Interviewer: What chemical problem does a binder face on this target, a PRD domain-containing protein from Enterobacterales?

Designer: The site spans helices and loops, with nonpolar side chains lying among polar and charged ones. A binder has to fit that uneven surface and make up for the water it displaces.

Interviewer: The target sequence is: MSKSVVIFKMSENNLDINEVTQELLEVISSWLKQENCYTTDVQQQMLESHLRAMVARAKTGEALPEVDISLFDEISTHSIALSQRVVDTLPGLAPEETFLLSVHFEVIRSND

The starting design, a 77-residue minibinder, is: MTRKEYIEALKKEARELLRGYMEALNRAVEGARIAMATGDPDAWRQYRENFNLALKIMDDLFAVLWEIVINSELLAQ

How are its variants judged?

Designer: Structures and outcomes alike are computed, so each verdict comes from a prediction and not from an experiment. Each replacement is made in the best binder so far, the current lead, and compared with it.

Interviewer: Assess whether L25K damages binding to the target.

Designer: It does; predicted binding suffers badly. In the binder's first helix, L25 rests against the target's M46 and V107. With lysine there, no reliable bound arrangement emerges, probably because burying a charge between nonpolar side chains is costly. The starting design remains the current lead.

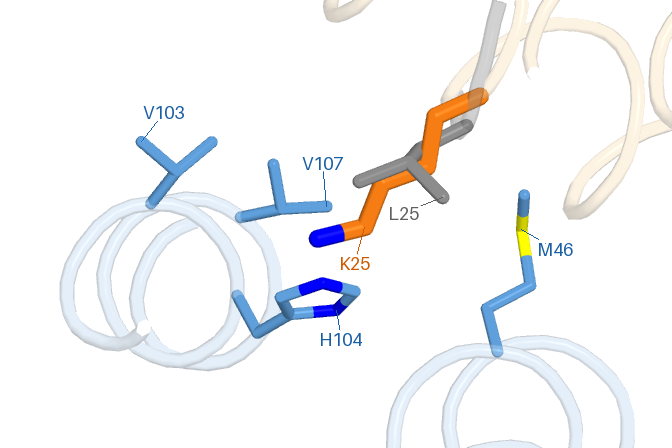
L25K laid onto the earlier design's pose, with the old side chain gray, the new one orange, and target residues M46, V103, H104 and V107 blue. Throughout, dashed lines are the polar contacts of just the one model drawn; the description keeps to bonds found in a majority of the models.

Interviewer: With R15N, is binding tightened or loosened?

Designer: Loosened, by the look of the prediction. R15, in the binder's first helix, hydrogen bonds to the backbone of target S70 and lies against target L71. The variant cannot be placed with confidence. Asparagine may be too short to do either job, and arginine stays.

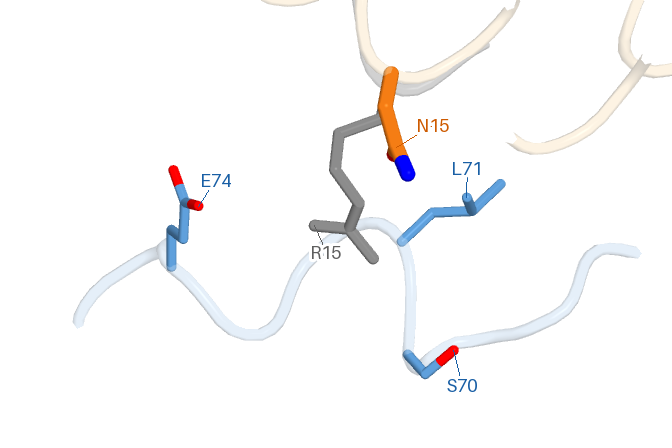
R15N laid onto the earlier design's pose, near target S70, L71 and E74.

Interviewer: Tell me whether L18I improves the binder's affinity.

Designer: Yes, predicted affinity improves greatly. Leucine at this first-helix position touches target F72 and V103, whereas isoleucine touches L71 and F72. Elsewhere, binder K11 gains contact with target L71, and binder M22 with target E106. Branching closer to the backbone may seat the helix more snugly. L18I is carried forward.

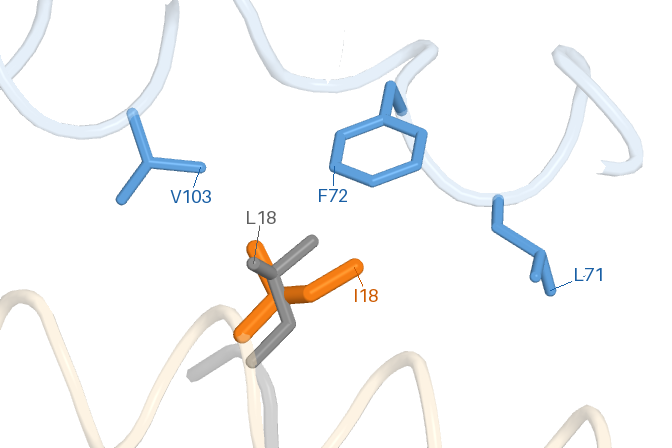
L18I with target L71, F72 and V103.

Interviewer: Does V29M damage binding?

Designer: It does; modelled binding suffers severely. Both side chains reach from the first helix to target T40, V42 and Q43, so the contacts don't explain the loss. Methionine may simply be too long for the space. Valine stays.

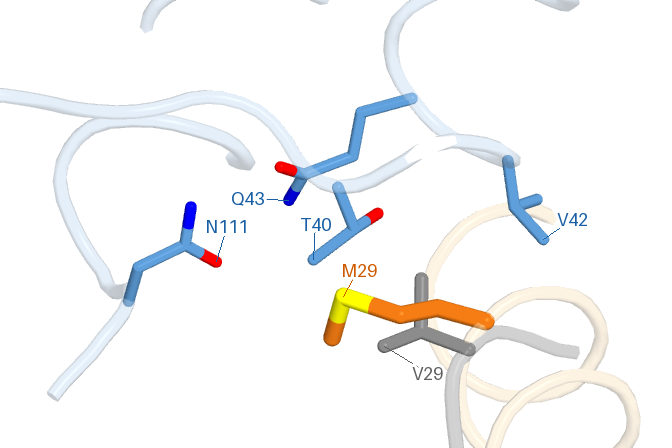
V29M with target T40, V42, Q43 and N111.

Interviewer: Does F62I tighten or loosen binding?

Designer: It tightens it greatly, according to the prediction. Isoleucine keeps the contacts that phenylalanine makes from the second helix to target L64 and L100. Binder M58 now reaches target H50 and L100, while binder A14 leaves target L71. Removing the ring plausibly lets this helix settle better. The current lead becomes L18I+F62I.

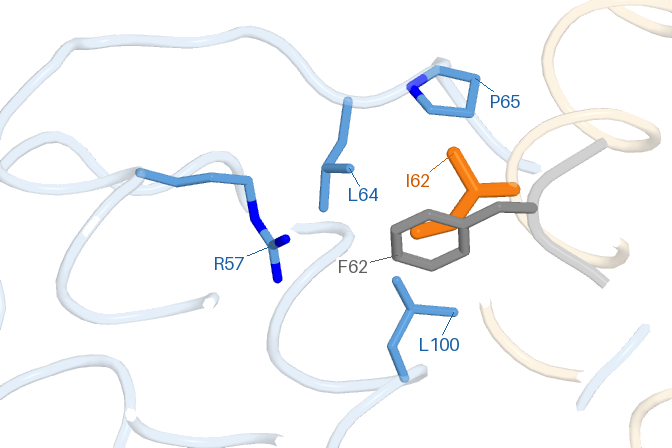
F62I with target R57, L64, P65 and L100.

Interviewer: Does M58T improve affinity?

Designer: No, computed affinity is about steady. Methionine extends from the second helix to target H50 and L100, while threonine makes no lasting contact. That suggests these contacts are dispensable, and are unlikely to be the main benefit of F62I. The current lead keeps methionine.

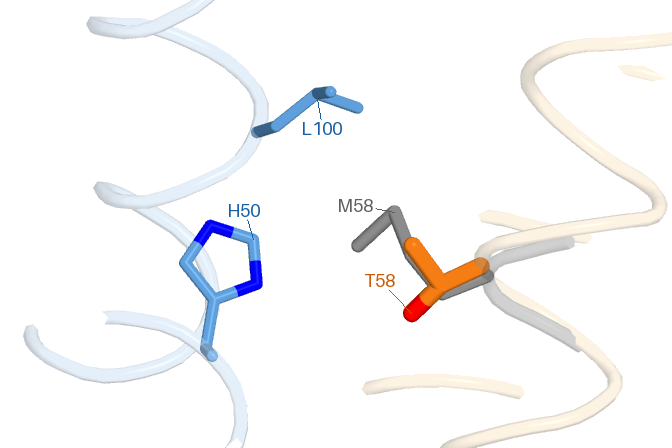
M58T with target H50 and L100.

Interviewer: Assess whether I62W damages binding.

Designer: It does; predicted binding falls sharply. Tryptophan still touches target L64 and L100 and adds P65, but binder M58 loses target H50 and L100. I infer that the large ring props the helix in a poorer position, despite touching more of the target itself. Isoleucine stays.

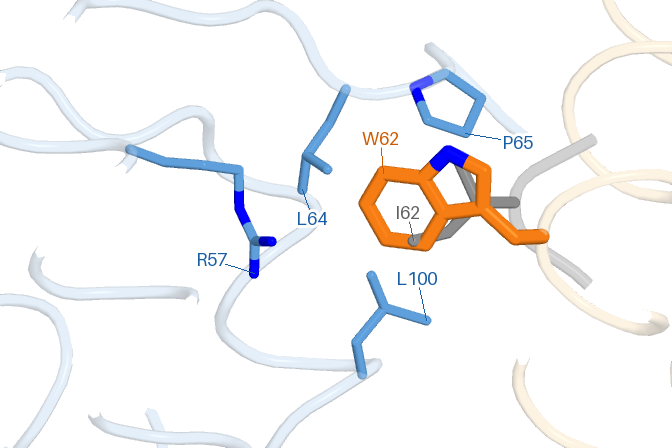
I62W with target R57, L64, P65 and L100.

Interviewer: With R15K, is binding tightened or loosened?

Designer: Seemingly neither, in the prediction. Lysine gives up the hydrogen bond to target S70, keeps the contact with target L71 and forms a salt bridge to target D73. Unlike asparagine, it shares arginine's long stem and positive tip, which may be what matters here. Arginine is retained.

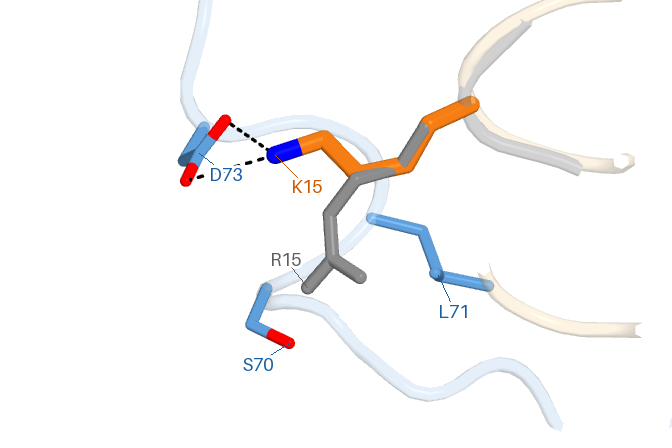
R15K with target S70, L71 and D73.

Interviewer: Can you tell me whether I62Y improves affinity?

Designer: No, expected affinity drops steeply. Tyrosine keeps target L100 but loses L64, and binder M58 again lifts away from the target. Phenylalanine, tryptophan and tyrosine all fare far worse than isoleucine, which points to a space poorly shaped for aromatic rings. The current lead stands.

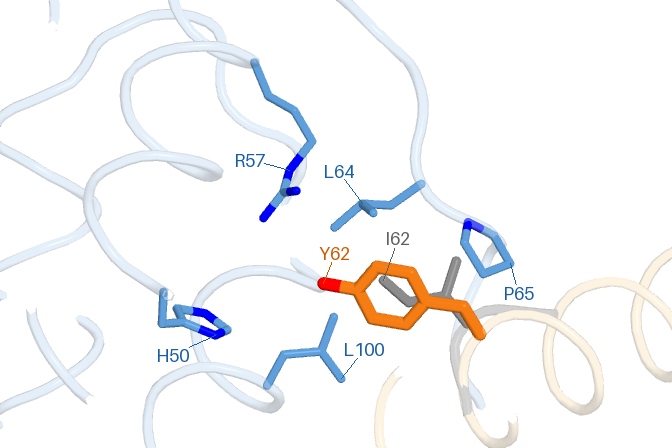
I62Y with target H50, R57, L64, P65 and L100.

Interviewer: Is M58I damaging to binding?

Designer: It is; modelled binding suffers. Isoleucine only grazes target L100 and lacks methionine's contact with target H50. Lost contact cannot be the whole reason, since threonine loses both without a clear penalty. Isoleucine's bulkier branch may fit awkwardly, but the contacts don't settle it. Methionine stays.

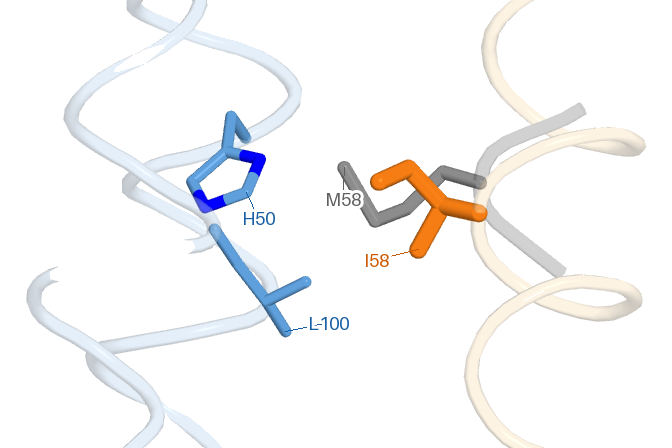
M58I with target H50 and L100.

Interviewer: Is binding tighter or looser with V29L?

Designer: Looser, going by the prediction. Leucine keeps valine's contacts with target V42 and Q43 and adds M46, while binder F51 shifts from target Q45 to S49. Together with the methionine variant, this suggests that extra length at position 29 disturbs the fit. Valine is kept.

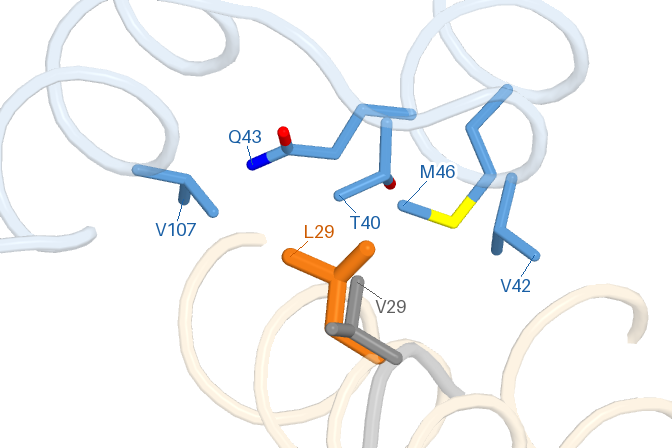
V29L with target T40, V42, Q43, M46 and V107.

Interviewer: Tell me whether I18E improves affinity.

Designer: No, predicted affinity drops a long way. Isoleucine sits against target L71 and F72, and with glutamate the binder has no dependable placement. A carboxylate would presumably have to shed water against those nonpolar groups with nothing to compensate it. Isoleucine remains.

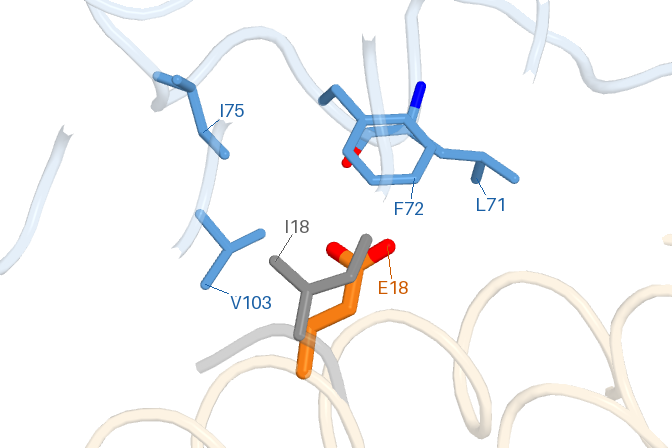
I18E laid onto the earlier design's pose, near target L71, F72, I75 and V103.

Interviewer: Assess whether L65V harms binding.

Designer: It does; computed binding suffers heavily. Valine, like leucine, reaches from the second helix to target P65 and V67. However, binder M58 loses target L100, and binder W66 loses target A63. The shorter side chain may force a shift against this loop, and valine is also less suited to helices. Leucine stays.

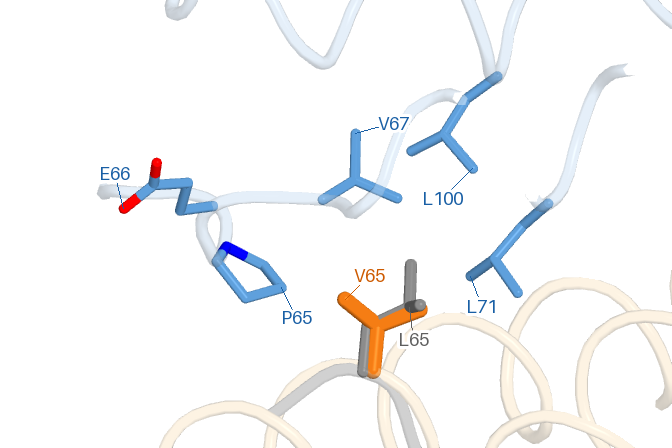
L65V with target P65, E66, V67, L71 and L100.

Interviewer: With Y21F, is binding tightened or loosened?

Designer: Tightened, by the look of the model. Y21, in the binder's first helix, lies against target V103 and H104 and hydrogen bonds to that histidine. Phenylalanine gives up the bond, keeps both neighbours and adds target M46. Binder F51 also gains target V42 and binder A54 gains target M46, though binder M58 loses target L100. The hydroxyl may cost more to bury than its bond repays. The current lead becomes L18I+Y21F+F62I.

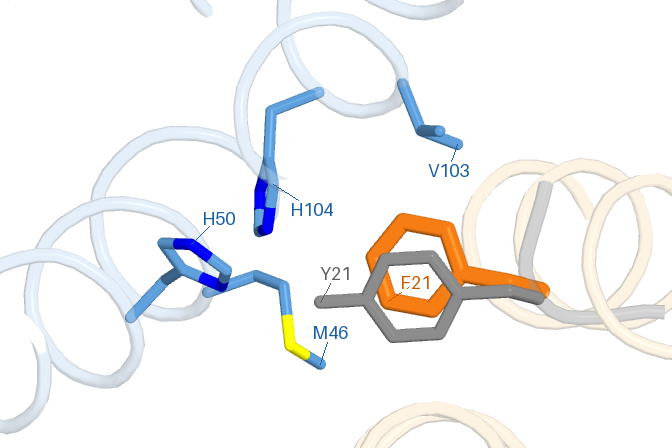
Y21F with target M46, H50, V103 and H104.

Interviewer: Does W66L improve affinity?

Designer: No, predicted affinity is essentially steady. Tryptophan spreads from the second helix across target A63, L64 and P65, while leucine meets only P65. Covering the proline may be enough here. The current lead keeps tryptophan.

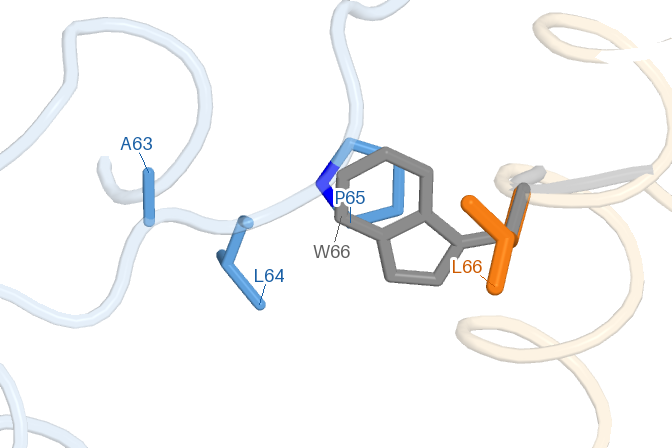
W66L with target A63, L64 and P65.

Interviewer: Does N26I damage binding?

Designer: It doesn't; modelled binding is stable. Asparagine at this first-helix position just brushes target V107, and isoleucine makes only glancing contact with V107 and S110. The position seems peripheral, and the replacement is not carried forward.

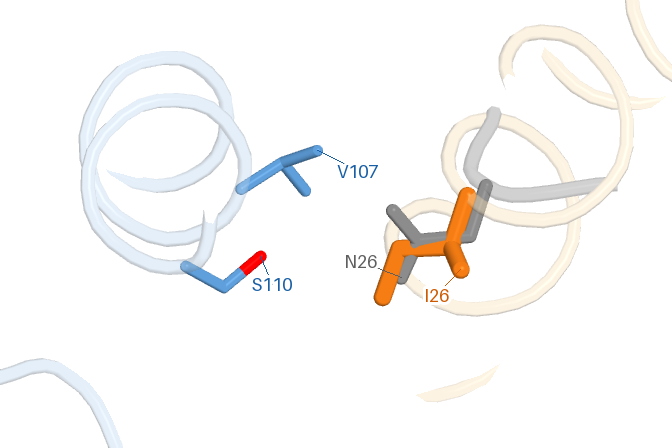
N26I with target V107 and S110.

Interviewer: And does N26L tighten or loosen it?

Designer: Apparently neither, as computed. Leucine makes proper contact with target V107, which asparagine only skims. A nonpolar contact at the edge of an interface may bury too little surface to matter. Asparagine stays.

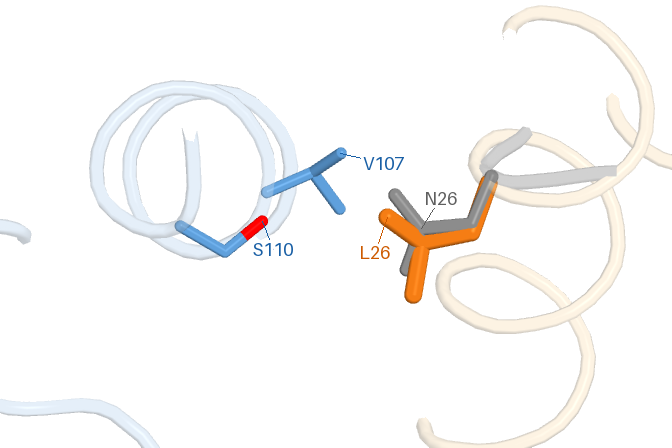
N26L with target V107 and S110.

Interviewer: Tell me whether F21V improves affinity.

Designer: No, expected affinity drops. Phenylalanine spans target M46, V103 and H104, whereas valine reaches only V103. Other contacts rearrange: binder L25 gains target H104, for instance, but binder K11 loses its salt bridge to target D68, and binder V29 leaves target T40 and V42. The ring probably fills a space that valine cannot, and phenylalanine is kept.

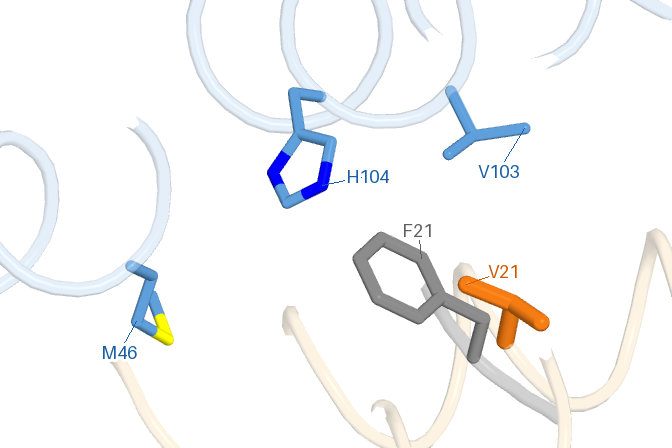
F21V with target M46, V103 and H104.

Interviewer: Which design comes out best overall?

Designer: The one carrying L18I+Y21F+F62I. It is predicted to bind far better than the start, and its interface is modelled with confidence.

Its sequence is: MTRKEYIEALKKEARELIRGFMEALNRAVEGARIAMATGDPDAWRQYRENFNLALKIMDDLIAVLWEIVINSELLAQ

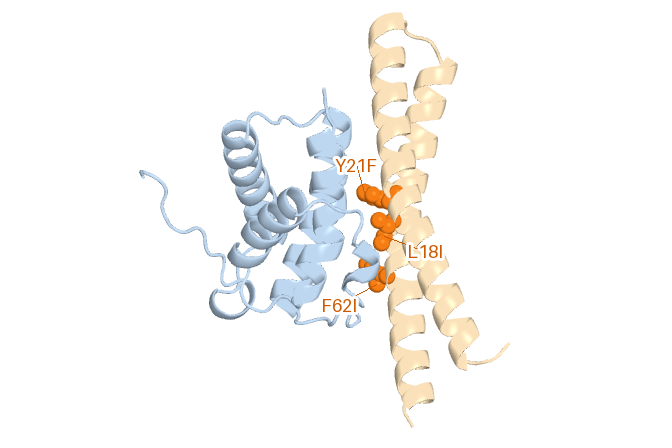
The whole final complex, with the target pale blue, the binder pale orange and the side chains from L18I+Y21F+F62I as orange spheres.

Interviewer: What, then, does this target want from a binder?

Designer: The predictions favor a nonpolar face across two helices, with each side chain sized to its place. On the binder's first helix, that means isoleucine at 18 against target L71 and F72, phenylalanine at 21 across target M46, V103 and H104, leucine at 25 against target M46 and V107, and a compact valine at 29 beside target T40, V42 and Q43. Position 15 does well with a long, positive side chain, either arginine or lysine.

On the second helix, they favor isoleucine at 62 against target L64 and L100, and leucine at 65 against target P65 and V67. Binder M22 and F51 add nonpolar contact, and binder K11 and R19 form salt bridges to target D68 and E74, though no variant tests those four positions. There is more freedom at 26, at 66, where leucine serves, and at 58, which accepts threonine although isoleucine does worse.

The predictions argue against charges in the nonpolar face, such as glutamate at 18 or lysine at 25, against aromatic rings at 62, against longer side chains at 29, and against short ones at 15, 21 or 65. Throughout, they favor a side chain whose shape fits over one that merely touches more of the target.